# Substitutions in an antibody Fv designed against the TRIM33 bromodomain

Target, the bromodomain of human E3 ubiquitin-protein ligase TRIM33: GLSPVDQRKCERLLLYLYCHELSIEFQEPVPASIPNYYKIIKKPMDLSTVKKKLQKKHSQHYQIPDDFVADVRLIFKNCERFNEMMKVVQVYADTQEINLKADSEVAQAGKAVALYFEDKLTEI

Starting Fv, numbered sequentially along each chain: VH: QVQLVQSGAEVKKPGASVKVSCKAFGYISDILPVHWVRQAPGQGLEWVGWIFLEIGMTNYAQKFQGRVTMTRDTSISTAYMELSRLRSDDTAVYYCARDAYDSGYILGMAYWGQGTMVTVSS VL: DIQMTQSPSSVSASVGDRVTIACRASQSINIFLNWYQQRPGKAPQLLIYAASNLQSGVPSRFSGSGSGTDFTLTINSLQPEDFATYYCQQVNSYPLTFGGGTKLEIK

A model of the two together, with the target as the first chain:
């Protein structure tokens, strides 16, 4: 398991993420009803799953802080991958254009929360 | 390096079906579709359609609509094209191809399989 | 469907010559035109995308120009490996369509 200091640091980082105004879309697993999501994303992650894995009773409880950090980063990497795939699909569906469309609001939020997390990570 | 490897040559009778495979090696199978393009002996290139491997979405040239079915198996990074009710004028080399992609731009079919000869004769 | 008309259908030239190949679209395709080279028995290779941009690894003796309906591929100072068939392709609208090809033969 994590050391008491590392456990506290991870819990504090998670709290920061939950309280961030743009984090709502990442707090729970993506619904299975979202078209194509689980075809594209093979290792889903969200803040509620990270929270559960921080509990000592969890079968995949974090043993080192790097594993917690990797899961948080995975949340935002998944968001980026899904957004990029949807942008590519849209280009091919409309016409074979050179430029991709603008990022979705959810993808913009993910980028913002990811940068916030990295900033807070360096403070702790 | 991107590489597309296709199944071997096929000889078919009119009215039969053929299924050609195209296995992708490299990162390109993640987000871009696989095109199918054919070339009759001594003739030019003709686009058949494309398929996105991850989501299974397809687009077929109208000429082939109703006769072509494109599928995939993402566990082995493989696209398939099946052409049914074959006619002698379906005799051609069938290529799979994928576009190059750079920084959000689609550049054109930079990666091609070696081609699969399909011969339809009675 | 957008018809792509290439001219000439064949051309004979010598090593060192300059060759120009034309491609005309039946309606405007903006700059959404690619050029491919196909050597006998081989798959096509991308030369030019978006009318005028050289694909990575393509020699600078190849160039493309045009927009709208009229496009050209120019090969300066032909080399022995350039004797092949050349195809234009529009990617503006579905179905994607190719020109009929221009066969470049050694004189």

Every structure and change in binding described here was computed, not measured.

## 1. Light-chain F32R + S93R

Light-chain F32R + S93R was compared with the starting design, and its predicted binding was equivalent. Light-chain Phe32 had rested against target Glu97 and Ile98; arginine kept Ile98 and hydrogen-bonded to the Gln96 backbone instead. Light-chain Arg93 only grazed target Thr95. Heavy-chain Tyr101 lost its hydrogen bond to target Glu84, perhaps cancelling the gain.

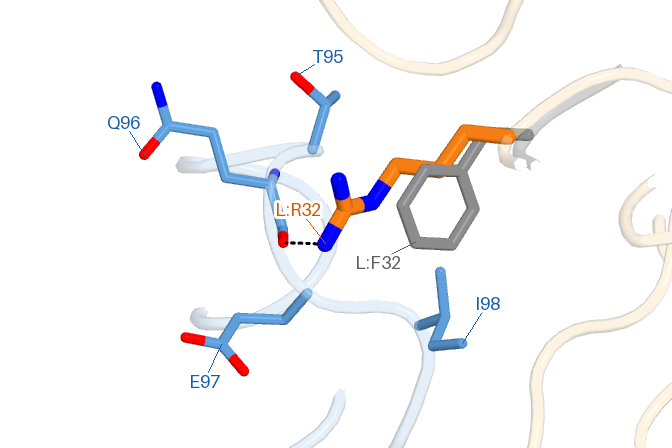
Light-chain F32R beside target Thr95 to Ile98, with the old side chain gray, the new one orange and target residues blue. In every panel, a dashed line is a polar contact in that particular model; a bond that most other predictions lack is treated as absent in the text.

## 2. Heavy-chain I31F + light-chain N92R

With heavy-chain I31F + light-chain N92R, predicted affinity held steady. The phenylalanine kept target Met85 and Val88 and exchanged Glu84 for Arg81. The arginine formed a salt bridge with target Glu97, but the one between heavy-chain Asp30 and target Arg81 disappeared, suggesting an even trade.

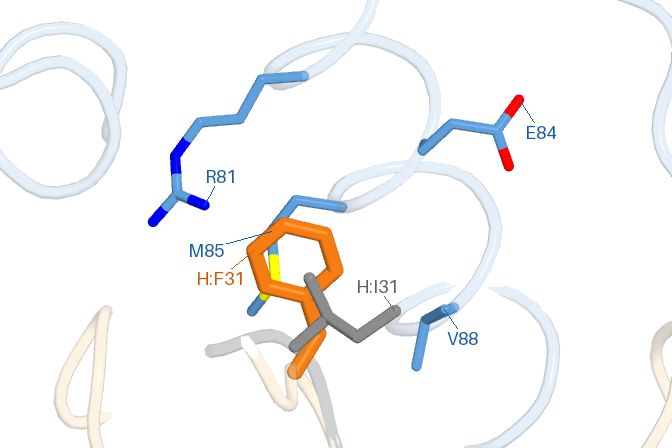
Heavy-chain I31F with target Arg81, Glu84, Met85 and Val88.

## 3. Heavy-chain Y101V + light-chain F32H

After heavy-chain Y101V + light-chain F32H, binding was expected to stay level. Valine, short and without a hydroxyl, lost the tyrosine's hydrogen bond to target Glu84 and its contact with Leu100. Histidine met target Gln96 instead of Glu97 and Ile98. Neither original side chain seemed essential.

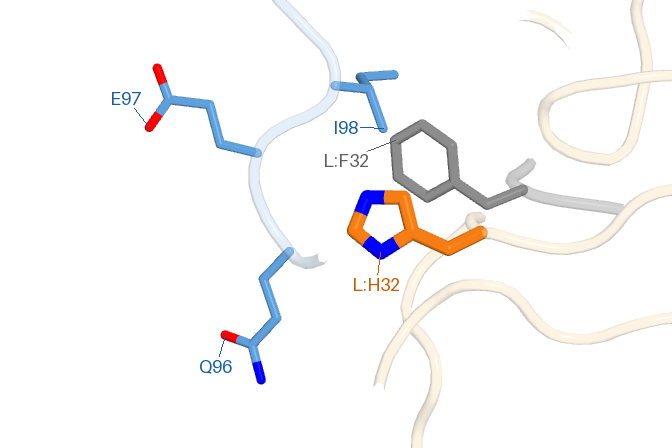
Light-chain F32H with target Gln96, Glu97 and Ile98.

## 4. Light-chain V91G

Light-chain V91G was modelled as an equally effective binder. Valine had made no lasting target contact, and glycine merely brushed target Gln96 and Glu97, as might be expected of a peripheral position.

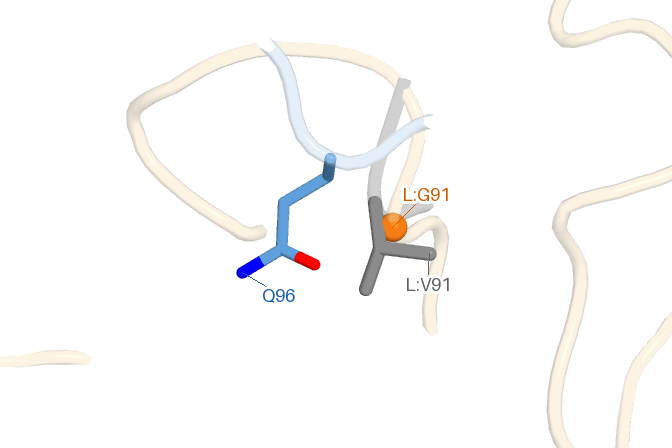
Light-chain V91G near target Gln96.

## 5. Heavy-chain P33K

Heavy-chain P33K was predicted to bind less tightly than the starting design. Like proline, lysine lay against target Tyr92, and it added a salt bridge to Glu97. However, that target glutamate now sat near heavy-chain Asp99, and heavy-chain Ile31 and Leu32 lost packing on the target helix. Repulsion between the acids and lost hydrophobic contact probably outweighed the new bridge.

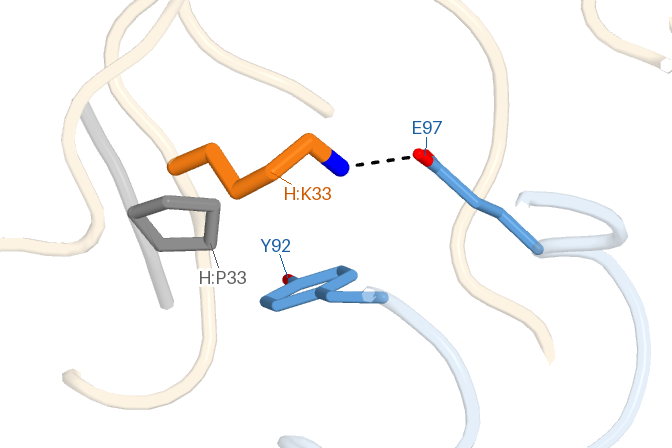
Heavy-chain P33K with target Tyr92 and Glu97.

## 6. Heavy-chain I31F

Following heavy-chain I31F alone, computed binding improved slightly, and this replaced the start as the working design. Phenylalanine kept isoleucine's contacts with target Glu84, Met85 and Val88 and also reached Arg81. Covering more of the helix with a broad ring plausibly helped, even though heavy-chain Tyr101 lost its hydrogen bond. No such benefit had shown in design 2, where the ring missed target Glu84.

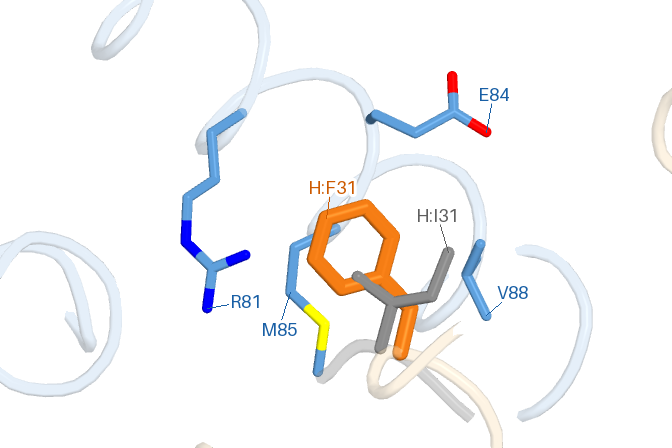
Heavy-chain I31F against target Arg81, Glu84, Met85 and Val88.

## 7. Heavy-chain D30W + F52M + I55W + Y101F

Heavy-chain D30W + F52M + I55W + Y101F was set against the working design, and its predicted binding was far worse. The new residues could not be placed reliably. The aspartate had paired with target Arg81, the phenylalanine had covered Met85, Val88, Val89 and Tyr92, the isoleucine had touched Asn36, Ile40 and Met85, and the tyrosine Val88 and Tyr92. Bulky tryptophans may have crowded the interface, but no single substitution could be blamed.

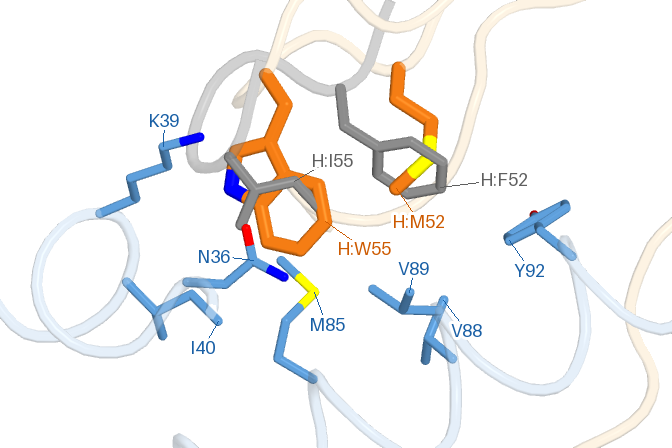
Heavy-chain I55W + F52M with target residues including Asn36, Ile40, Met85 and Tyr92.

## 8. Heavy-chain Y105E + light-chain Y94L

Heavy-chain Y105E + light-chain Y94L lowered predicted affinity. Heavy-chain position 105 had no persistent target contact before or after. Light-chain Tyr94, however, had hydrogen-bonded to the backbone of target Tyr92, which leucine's side chain cannot do; it only skimmed Gln96. Contacts shifted elsewhere too, so the tyrosine may have helped orient the Fv, although it was never changed alone.

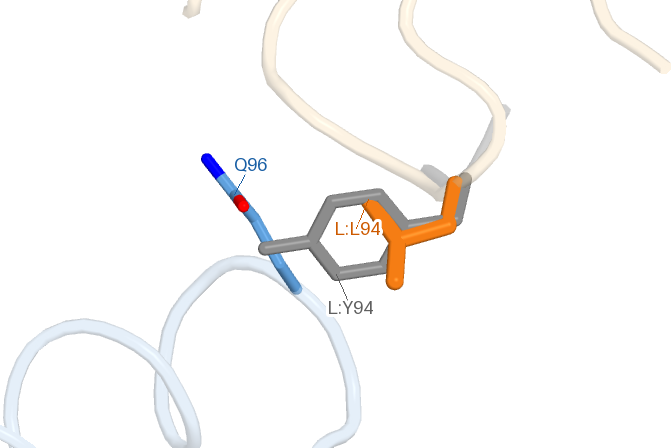
Light-chain Y94L near target Gln96, with the old binder superimposed on the new pose.

## 9. Heavy-chain L32P + light-chain N92R

With heavy-chain L32P + light-chain N92R, binding was expected to increase slightly, and both entered the working design. Leucine had leaned on target Tyr92, whereas proline made only glancing contact with Val88 and Tyr92. The arginine scarcely reached target Thr95 and Gln96. Heavy-chain Tyr101 regained its hydrogen bond to target Glu84, but the substituted residues' own contacts did not explain the gain.

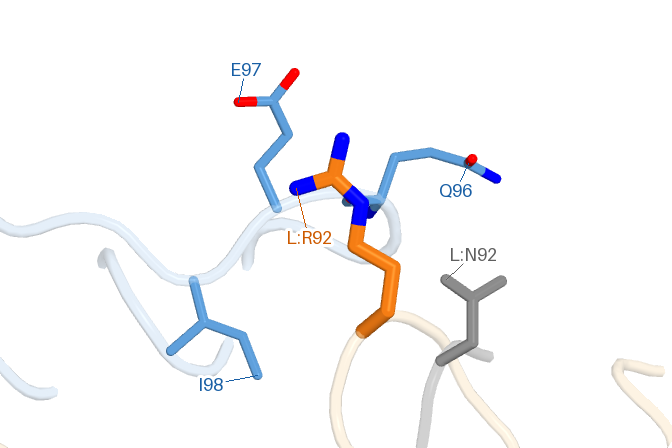
Light-chain N92R near target Gln96, Glu97 and Ile98.

## 10. Heavy-chain E54I + light-chain I31N + F32R + S93R

Heavy-chain E54I + light-chain I31N + F32R + S93R gave a slightly stronger predicted binder, and all were carried forward. Heavy-chain Ile54 kept glutamate's contact with target Met85 and added Ile40, suiting this hydrophobic patch. Light-chain Arg32 and Arg93 settled against target Ile98 and Gln96 respectively, while light-chain Asn31 stayed clear. The arginines had been neutral in design 1, which hinted at E54I without isolating it.

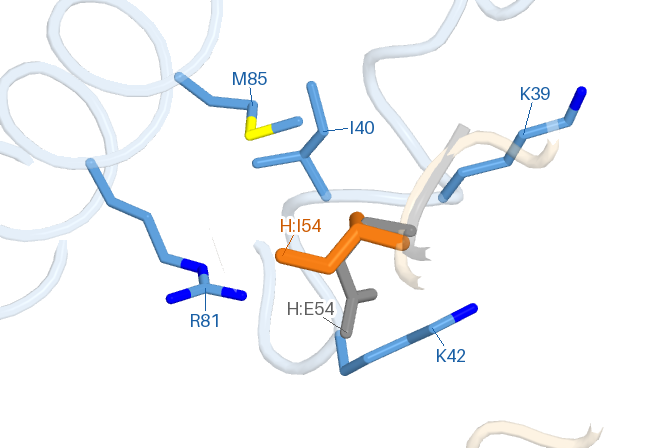
Heavy-chain E54I with target Lys39, Ile40, Lys42, Arg81 and Met85.

## 11. Heavy-chain P32G

Heavy-chain P32G was expected to bind less tightly than the working design. Proline had sat against target Tyr92, which glycine hardly reached, and heavy-chain Trp50 lost contact with the same ring. Glycine also frees the backbone that proline restrains, so a looser loop may have contributed.

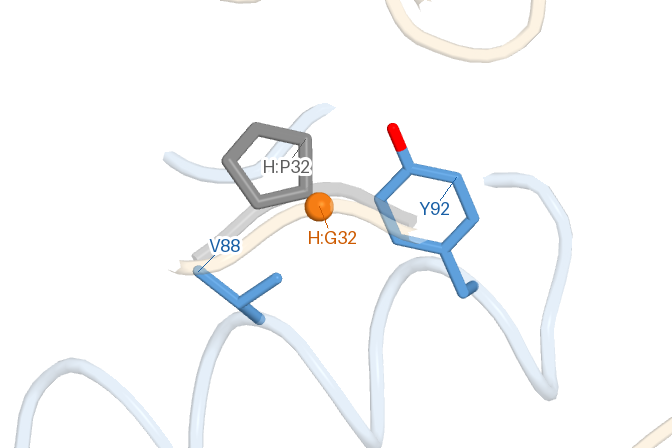
Heavy-chain P32G with target Val88 and Tyr92.

## 12. Heavy-chain I106P

Following heavy-chain I106P, the modelled complex showed slightly improved binding, and the substitution was kept. Isoleucine had contacted only target Tyr92; proline also met Val91, Gln96 and Glu97. Nearby, heavy-chain Gly104 gained a backbone-to-backbone hydrogen bond with target Ile98. Proline may have held CDR-H3 in a shape that fitted the end of the target helix and the following loop.

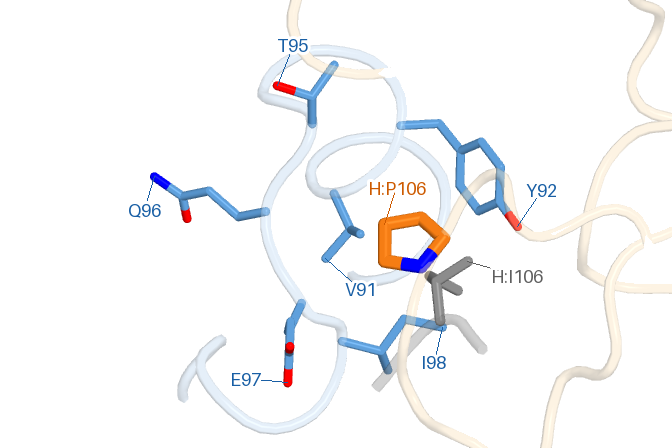
Heavy-chain I106P with target Val91, Tyr92 and Thr95 to Ile98.

## 13. Heavy-chain Y101H

Heavy-chain Y101H was judged equivalent to the working design in predicted binding and was not adopted. Tyrosine had hydrogen-bonded to target Glu84 and lain against Val88 and Ile98; the smaller histidine just brushed Val88. New contacts, including a hydrogen bond from light-chain Asn31 to target Glu97, may have compensated.

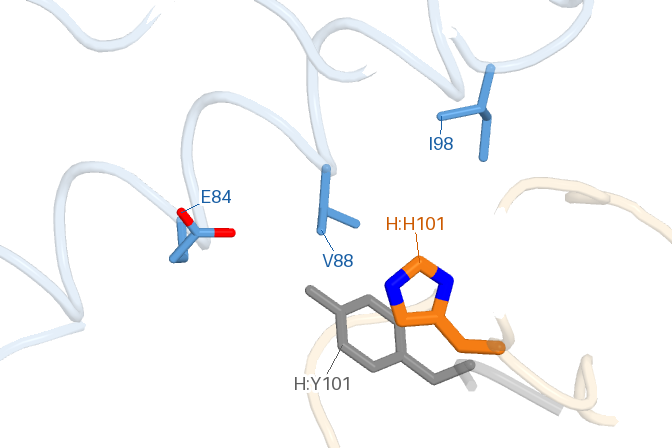
Heavy-chain Y101H with target Glu84, Val88 and Ile98.

## 14. Heavy-chain F31M + light-chain R92N

Under heavy-chain F31M + light-chain R92N, predicted affinity held steady, leaving the working design unchanged. Methionine lost target Arg81 but kept Glu84, Met85 and Val88. Asparagine preserved arginine's hydrogen bond to target Thr95, which came from the binder's backbone and so seemed not to need a charged side chain.

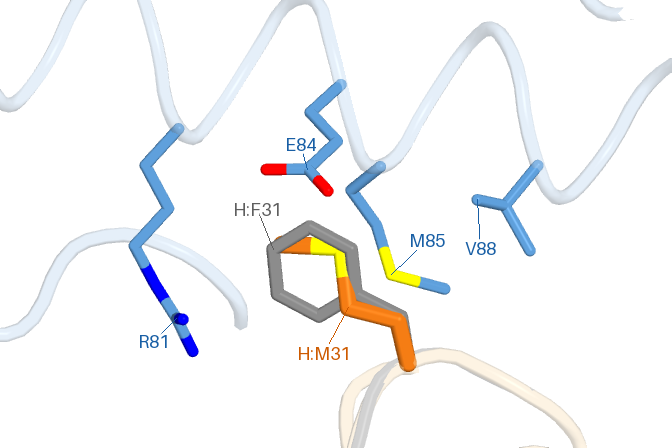
Heavy-chain F31M with target Arg81, Glu84, Met85 and Val88.

## 15. Heavy-chain F31I + light-chain R93S

Once heavy-chain F31I + light-chain R93S restored those starting residues, binding was expected to decrease. Isoleucine gave up target Arg81, consistent with design 6, while light-chain position 93 made little contact either way. Yet methionine had lost the same contact without apparent cost, so the explanation was incomplete. Branched isoleucine may have fitted the helix less well, or losing the arginine's charge may have mattered.

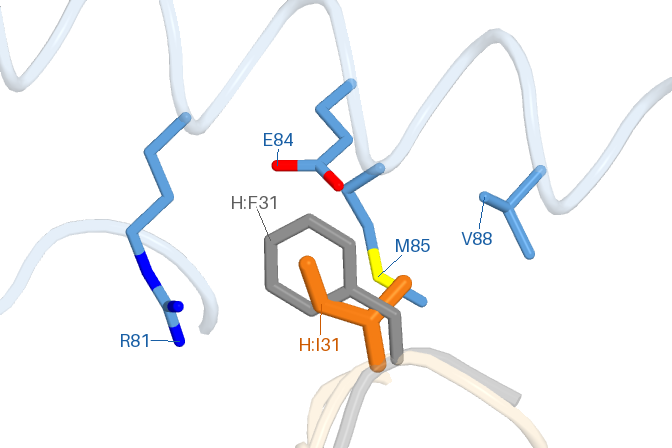
Heavy-chain F31I with target Arg81, Glu84, Met85 and Val88.

## 16. Heavy-chain P33Y + P106Y

Heavy-chain P33Y + P106Y was a far weaker predicted binder, with no dependable bound arrangement. Both prolines had pressed against target Tyr92. Tyrosines probably demanded too much room there or reshaped the loops, though their separate effects were unknown.

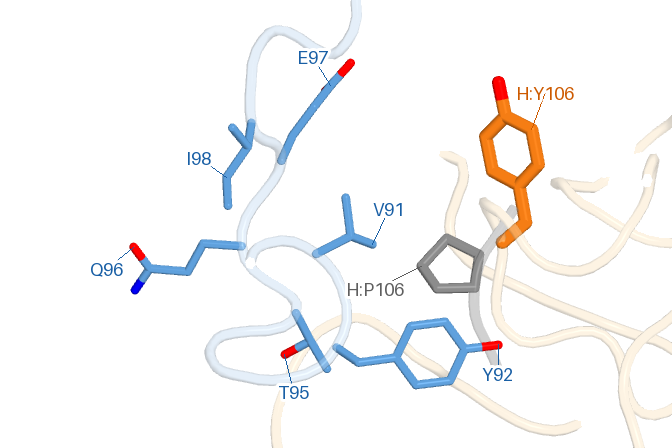
Heavy-chain P106Y with target Val91, Tyr92 and Thr95 to Ile98.

## 17. Heavy-chain P106I + L107K + light-chain R92N + R93S

Heavy-chain P106I + L107K + light-chain R92N + R93S was predicted to bind slightly less tightly and was set aside. Isoleucine lost target Gln96 and Glu97, and the bond between heavy-chain Gly104 and target Ile98 vanished, mirroring design 12. Lysine abandoned leucine's contacts with target Tyr92 and Thr95. The light-chain positions changed little in their contacts, making the heavy-chain substitutions the likelier cause.

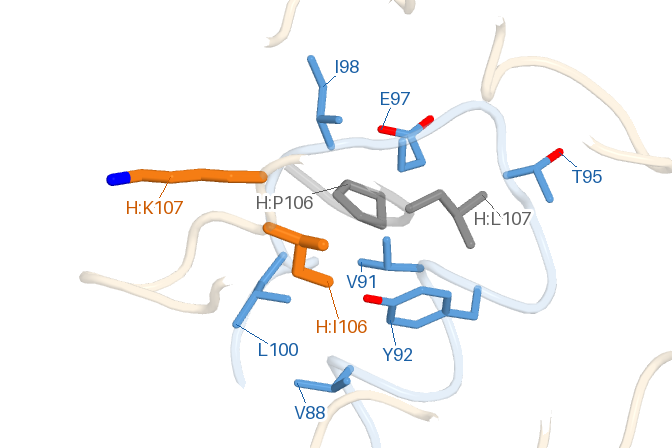
Heavy-chain P106I + L107K with target residues including Val91, Tyr92, Thr95 and Glu97.

## The final design

The best design overall was design 12: VH: QVQLVQSGAEVKKPGASVKVSCKAFGYISDFPPVHWVRQAPGQGLEWVGWIFLIIGMTNYAQKFQGRVTMTRDTSISTAYMELSRLRSDDTAVYYCARDAYDSGYPLGMAYWGQGTMVTVSS VL: DIQMTQSPSSVSASVGDRVTIACRASQSINNRLNWYQQRPGKAPQLLIYAASNLQSGVPSRFSGSGSGTDFTLTINSLQPEDFATYYCQQVRRYPLTFGGGTKLEIK

It carried heavy-chain I31F + L32P + E54I + I106P and light-chain I31N + F32R + N92R + S93R. Each accepted step was slight, but together they gave far better predicted binding than the start.

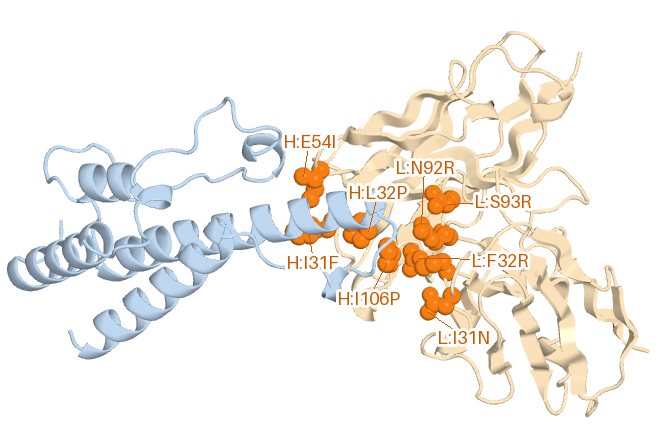
The final complex, with the target pale blue, the binder pale orange and side chains that differ from the start as orange spheres.

## What this target wants from a binder

The predictions favored close hydrophobic packing around target Tyr92, supplied by heavy-chain prolines at 32, 33 and 106, Phe52 and Leu107. Heavy-chain Asp99 and light-chain Tyr94 added hydrogen bonds to that residue. They also favored a large hydrophobic side chain at heavy-chain 31, phenylalanine or perhaps methionine, along the target helix, and apparently isoleucines at heavy-chain 54 and 55 against target Ile40. Around target Thr95 to Ile98, the hydrogen bonds largely involved backbone atoms, while heavy-chain 101 and light-chain 32 tolerated varied side chains.

The predictions disfavored glycine at heavy-chain 32 and lysine at heavy-chain 33, despite its salt bridge. Combined substitutions further argued against removing light-chain Tyr94, putting bulky rings at heavy-chain 33 and 106, or remodelling heavy-chain 30, 52, 55 and 101 at once.